# Designing a minibinder against an HhH-GPD domain protein

The target is an HhH-GPD domain-containing protein from the Bacteroidota/Chlorobiota group: MEKKVDRVEAATKRQQGGQKRGTVSYLEMPGLEGGFVRMVNRLLEEGTLTGDTEADDFLRKSGEAVLLGLLYDQRIRAEYAFTGPIRLHQRLGHLDMGKISRMDLDRLRAVFAETPAVHRFTNRMSEYTIALARAVVDDYDGRAENIWNGNIPAREVEKRVALLPGFGKGKAIKSKYVLHYFGYRDFSSS

The starting binder has 65 residues: MTERERILSHFKFLLRIAYDQGEESSEALMDWFLANVKHPEIAPIVEEAVADSRAKFARERARRQ

Predicted starting complex, target first:
């Protein structure tokens, strides 16, 4: 399958019928495509990555929120996925990985399902949230930032993220851009 | 790091990645940013990121000669 309309220039040229050539545009860059391009465009147009200033502010303050936002970026719009963690935090009073790892699954499902839901797929994302929390406890001393803190190069952070429950290559590549944006790491080449 | 500094760094980071693919790629992304930025607080940050990146990439090209 050849590369498709995901190219910034190619996709824009083929979809010019609605005068939106500059609304969705991207280049052949690792991880800068799809939902992430929409989030960058939203920042340019609205001044928030998620469309919700409170959610953006929370993501700047909680590495657990960033990790959970990446997890939830599945089968829903990315910008909405990144608003889920603050809703979860408001309902639990925390995003402590240790406490979440020990939660009863049925209780967490009920928390996810309160209106507005943390995620459209409440059952599966609740399961992944507990599994992810356990992995963070087991491998990173219960703190999400231990995945990326220190002198760990971007490629190693990407490898670590790809191995987490509910993560794959796409979410791992995106993690570098999101962590850089919210100020958790400076991944600039130098 | 302030929010302004984070946003500036973010745009510079994207421009650097594009430049590593080629100068035309970075110029296309710069044009896209400038054409689409509408938020009054983000626009000067994008303008600064583009200006800083252009100057930096020009110095790098001159050094290669």
């Amino acid at each position: 399958m050849e590369k498709k309309v995901d190219r910034v220039e190619a996709a824009t040229k083929r979809q010019q019928g609605g005068q939106k050539r500059g609304t969705v545009s991207y280049l052949e860059m690792p991880g800068l495509e799809g939902g992430f391009v929409r989030m960058v465009n939203r920042l340019l147009e609205e001044g928030t990555l998620t469309g919700d200033t409170e959610a953006d502010d929370f993501l700047r303050k909680s590495g657990e929120a960033v990790l959970l936002g990446l997890l939830y970026d599945q089968r829903i719009r990315a910008e909405y996925a990144f608003t889920g963690p603050i809703r979860l935090h408001q309902r639990l009073g925390h995003l402590d990985m240790g406490k979440i790892s020990r939660m009863d699954l049925d209780r967490l499902r009920a928390v996810f399902a309160e209106t507005p839901a943390v995620h459209r797929f409440t059952n599966r994302m609740s399961e992944y949230t507990i599994a992810l929390a356990r992995a963070v406890v087991d491998d990173y001393d219960g703190r999400a930032e231990n995945i990326w803190n220190g002198n760990i190069p971007a490629r190693e952070v990407e490898k670590r993220v790809a191995l987490l429950p509910g993560f794959g290559k796409g979410k791992a590549i995106k993690s570098k851009y999101v962590l850089h944006y919210f100020g958790y790491r400076d991944f600039s080449s130098s | 790091m302030t929010e302004r500094e984070r946003i500036l760094s973010h745009f510079k980071f994207l421009l650097r990645i594009a430049y590593d693919q080629g100068e035309e790629s970075s110029e296309a992304l710069m044009d896209w940013f400038l054409a689409n930025v509408k938020h009054p607080e983000i626009a000067p940050i994008v303008e600064e990121a583009v200006a800083d990146s252009r100057a930096k990439f020009a110095r790098e090209r001159a050094r290669r000669q």

The site is largely helical. The binder's first helix lies against target Val40, Leu43, Tyr177, His180 and Tyr181, while its second helix and the following loop meet target Leu44 and its acidic neighbours.

All structures and binding changes here are predictions, not measurements. Each trial is compared with the parent sequence, the best design up to that point.

## Trial 1: Q21Y + H39K

The Q21Y + H39K variant is predicted to bind worse. In the parent, binder Gln21 only grazes target Pro30, while loop residue His39 makes a backbone hydrogen bond with target Leu44 and touches Glu46 and Gly47. The variant cannot be placed reliably, so the cause is unclear.

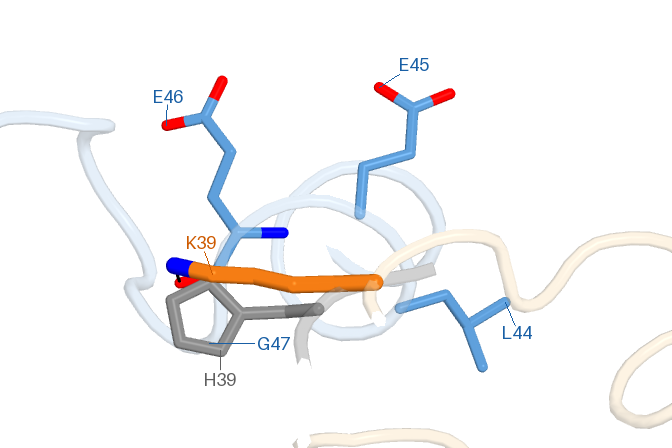
H39K near target Leu44 to Gly47, with the old side chain gray, the new one orange and target residues blue. Only one of the repeated predictions is pictured each time, with dashes for its possible hydrogen bonds; the text counts only contacts that most of the models share.

## Trial 2: F13K + A18G

The predicted change in binding for F13K + A18G is a large decrease. Binder Phe13 normally rests against target Tyr177, His180, Phe187 and Ser188, and Ala18 just reaches target Met29. The variant's pose is uncertain, but lysine plausibly suits this aromatic patch poorly, and glycine may loosen the first helix.

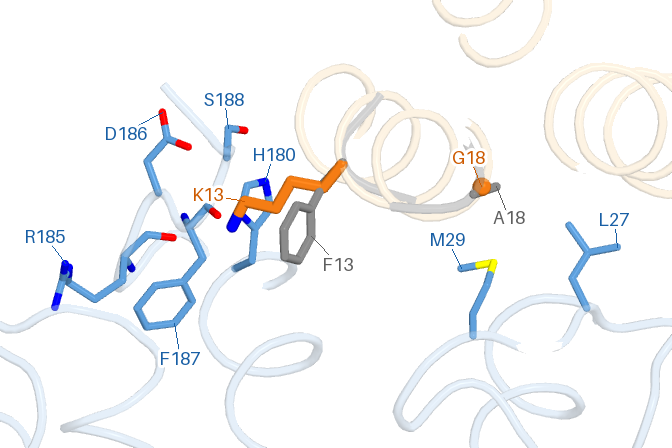
F13K + A18G laid onto the parent's pose, near target Met29, His180 and Phe187.

## Trial 3: Q21E + W32A

Q21E + W32A is predicted to leave binding about as it is. Binder Glu21 has no lasting target contact. In the second helix, Trp32 covers target Val37, Val40, Asn41 and Leu44, whereas Ala32 touches Tyr26. The large ring appears dispensable despite its broad contact. The parent is kept.

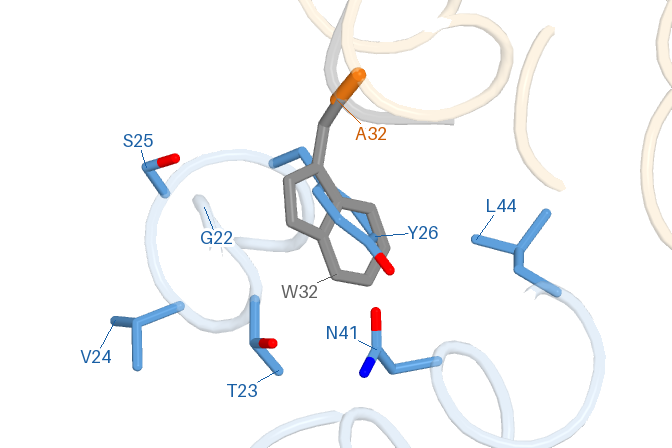
W32A, with target Tyr26, Asn41 and Leu44.

## Trial 4: W32Q + N36R

With W32Q + N36R, predicted target binding is greatly enhanced. Binder Gln32 trades the tryptophan's contacts for target Tyr26. One turn along, Asn36 only brushes the target, but Arg36 lies against target Asn41 and forms a salt bridge with Glu45. A long, positive side chain suits that acidic neighbour, although the mutations' contributions cannot be separated. Both are carried forward.

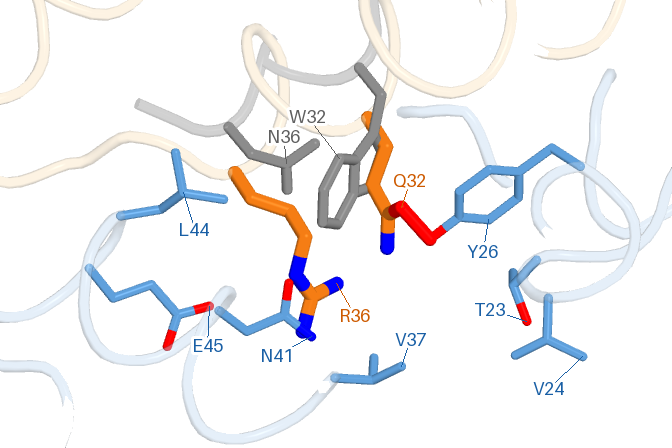
W32Q + N36R, with target Tyr26, Asn41 and Glu45.

## Trial 5: E24D + K38P

E24D + K38P is predicted to reduce affinity sharply. The shorter Asp24 loses the salt bridge from binder Glu24 to target Arg21. In the binder's loop, Pro38 loses Lys38's backbone hydrogen bond with target Leu44 and its contact with Glu45. Proline lacks an amide hydrogen and restricts the backbone, which may explain why neighbouring contacts also rearrange.

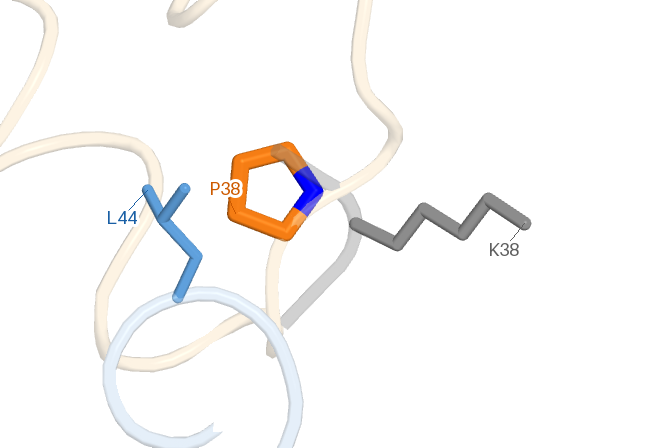
K38P beside target Leu44, with the parent laid onto the new pose.

## Trial 6: H10F + Q32A

The H10F + Q32A variant is predicted to bind far better. In the first helix, binder His10 touches only target Tyr181, but Phe10 nestles among Phe36, Val40, Leu43, Tyr177, His180 and Tyr181. A nonpolar ring is a natural match for this largely hydrophobic pocket. Meanwhile, binder Ala32 meets target Val24 in place of Tyr26, and binder Arg36 gains target Thr23, so either mutation may contribute. Both join the parent sequence.

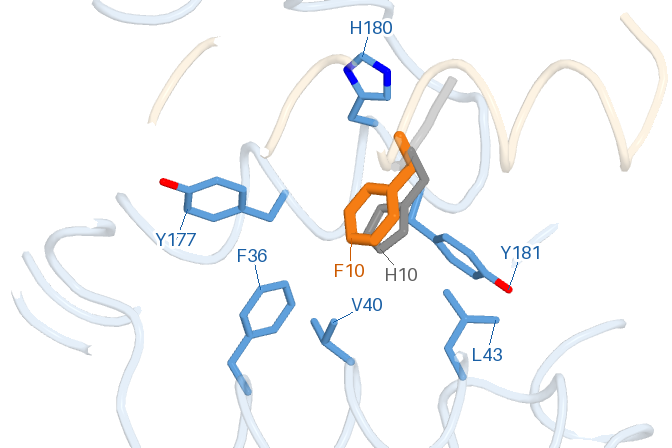
H10F among target Phe36, Val40, Leu43, Tyr177, His180 and Tyr181.

## Trial 7: E3F + F10L

For E3F + F10L, the computed change in binding is a large decrease. Binder Phe3 gives up Glu3's salt bridge with target Arg60 and only skims Gly47. Binder Leu10, like the earlier histidine, reaches just target Tyr181. Hydrophobicity alone seems insufficient to fill the pocket, though the lost salt bridge may also matter.

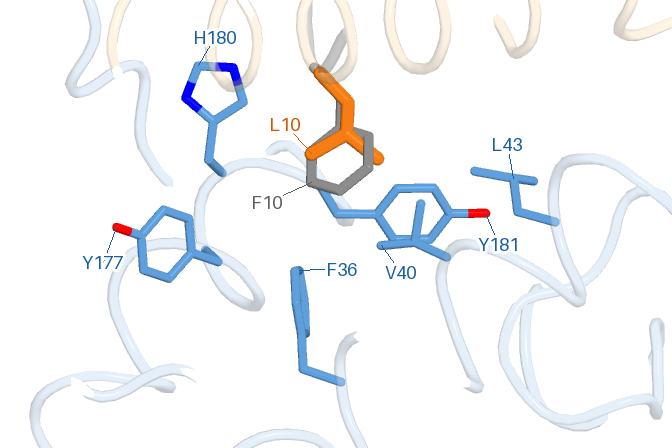
F10L, with target Phe36, Val40, Leu43 and Tyr181.

## Trial 8: F33L + H39M

F33L + H39M is predicted to weaken binding. Binder Leu33 still touches target Leu44, and Met39 keeps the histidine's contacts while adding target Glu45. Elsewhere, binder Arg6, Arg36 and Ile42 lose touch with target Arg60, Thr23 and Gly47, respectively. Contacts at the mutated positions do not explain the decline.

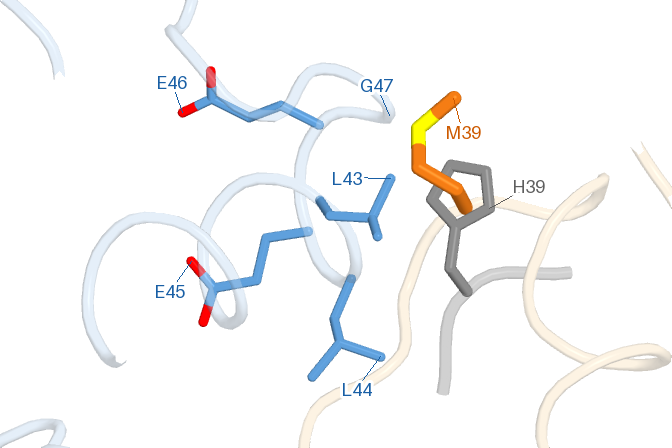
H39M beside target Leu43 to Gly47.

## Trial 9: F11L + H39E

With F11L + H39E, modelled binding is diminished. Binder Phe11 lies against target Leu43 and Leu44, whereas Leu11 scarcely reaches Leu44. Binder Glu39 keeps the histidine's contacts but brings negative charge beside target Glu46, and the pose shifts. Poorer hydrophobic coverage or charge repulsion could be responsible.

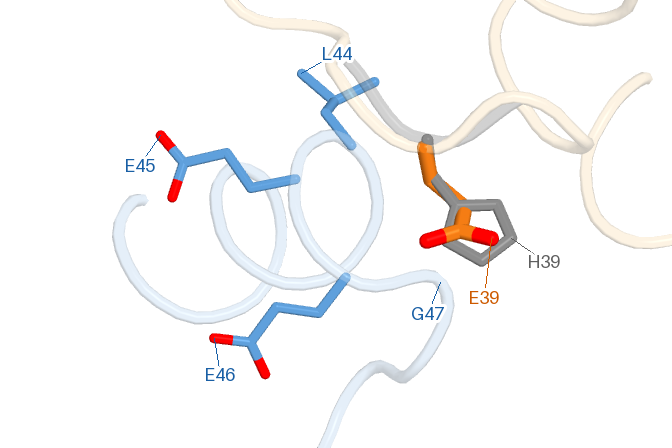
H39E near target Leu44 to Gly47, with the parent laid onto the new pose.

## Trial 10: L14V + A18F

L14V + A18F is expected to be affinity-reducing. Binder Leu14 spans target Met29, Val40 and Tyr177, but the shorter Val14 retains only Tyr177. Binder Phe18 gains target Met29 and Pro30, where alanine has no lasting contact, while binder Phe10 loses target His180. Added contact at the edge apparently fails to offset looser central packing.

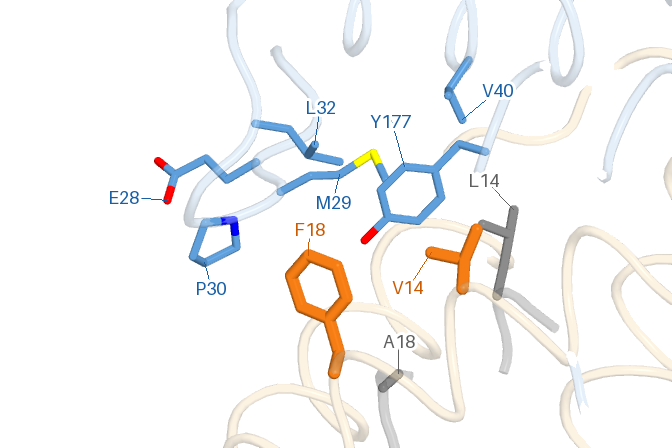
L14V + A18F, with target Met29, Pro30, Val40 and Tyr177.

## Trial 11: F13S + L14N

For the F13S + L14N variant, the interface is predicted to be weaker. Binder Ser13 keeps only target Ser188, and Asn14 keeps target Met29 and Tyr177 but loses Val40. The salt bridge from binder Arg36 to target Glu45 also disappears. Small polar side chains probably cover this hydrophobic surface poorly.

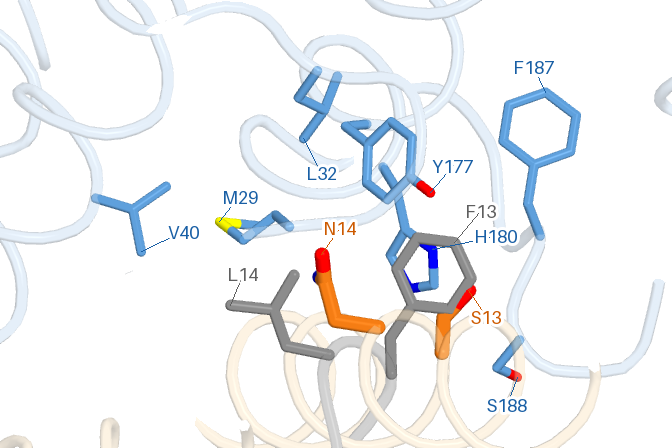
F13S + L14N, with target Val40, Tyr177, Phe187 and Ser188.

## Trial 12: R6V + I17L

The predicted change in binding for R6V + I17L is negligible. Binder Val6 keeps only target Gly183, losing Arg6's contacts with Arg60 and Phe182 and its hydrogen bond to the Tyr181 backbone. It also removes a positive charge near target Arg60. Binder Leu17 adds target Met29 to the existing Tyr177 contact. Gains and losses may cancel, and the parent stays.

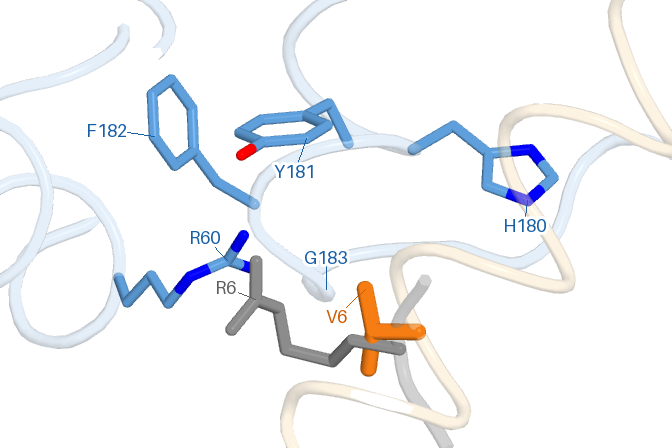
R6V, with target Arg60, Tyr181, Phe182 and Gly183.

## Trial 13: F13Y + Q21A

F13Y + Q21A is predicted to leave binding essentially unchanged. Binder Tyr13 meets the same target residues as phenylalanine, suggesting that the patch accepts either ring. Binder Ala21 retains only a faint version of Gln21's contact with target Pro30. Neither mutation is adopted.

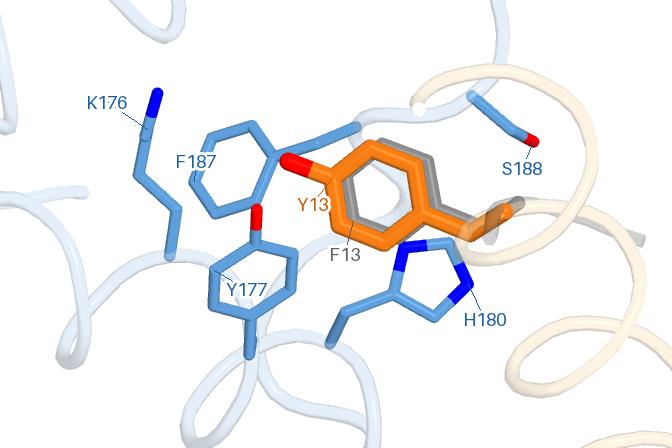
F13Y, with target Tyr177, His180, Phe187 and Ser188.

## Trial 14: I7L + R36K

With I7L + R36K, predicted binding is preserved. Binder Ile7 only grazes target Tyr181, while Leu7 settles against it and Leu43. Binder Lys36 loses arginine's contacts with target Thr23 and Leu44, including the Thr23 hydrogen bond, but keeps Asn41 and the Glu45 salt bridge. Either positive side chain seems workable. The parent is retained.

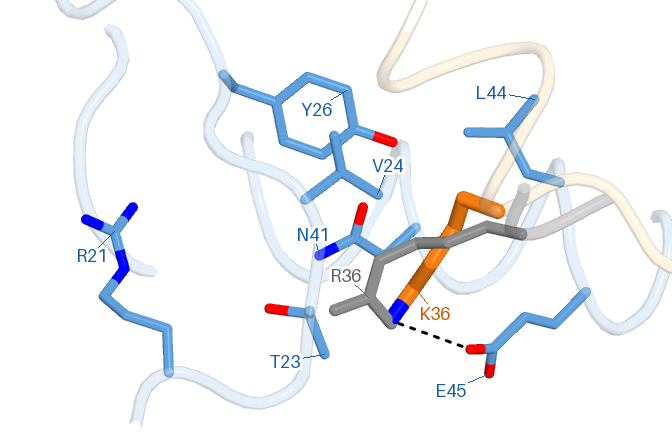
R36K, with target Thr23, Asn41, Leu44 and Glu45.

## Trial 15: F11V + K38M

F11V + K38M is predicted to be strongly affinity-reducing. Binder Val11 loses the phenylalanine's hold on target Leu43 and Leu44. Binder Met38 keeps the backbone hydrogen bond with target Leu44 but loses the Glu45 contact, along with lysine's complementary charge. Either loss could contribute.

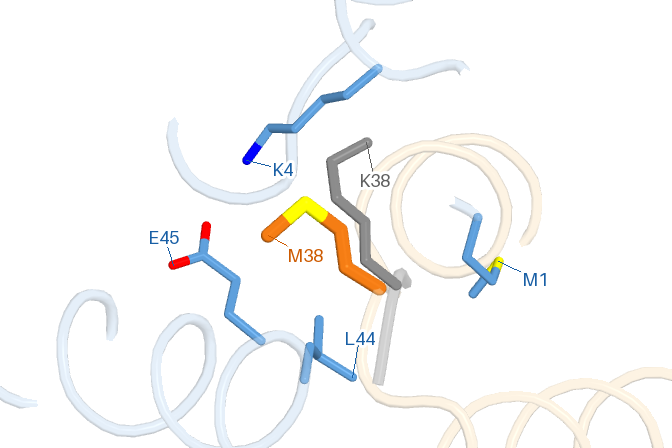
K38M near target Leu44 and Glu45, with the parent laid onto the new pose.

## What the target wants from a binder

The best design comes from trial 6 and differs from the start by H10F + W32A + N36R. It has a confidently modelled interface and is predicted to bind far better than the starting binder.

Its sequence is: MTERERILSFFKFLLRIAYDQGEESSEALMDAFLARVKHPEIAPIVEEAVADSRAKFARERARRQ

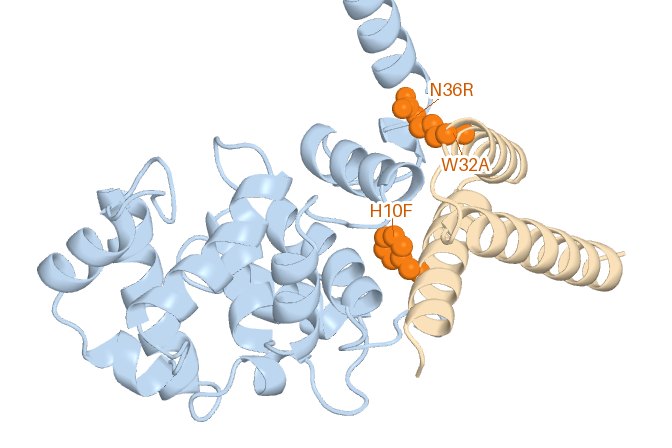
The final complex, with the target pale blue, the binder pale orange and side chains that differ from the start as orange spheres.

Because mutations come in pairs, individual preferences remain inferences. The predictions favor a hydrophobic face on the binder's first helix: Phe10 in the pocket between target Phe36 and Tyr181, Phe11 over target Leu43 and Leu44, phenylalanine or tyrosine at 13 against target Phe187, and Leu14 reaching target Val40.

Around this core, they favor arginine or lysine at binder position 36, facing target Glu45, while alanine suffices at 32. They also support keeping the binder's acidic Glu3 and Glu24, and the Lys38–His39 loop with its backbone hydrogen bonds to target Leu44.

The changes to avoid are those found in variants with weaker predicted binding: smaller or polar side chains on the hydrophobic face, proline or methionine at binder position 38, and replacements for binder Phe33 or His39.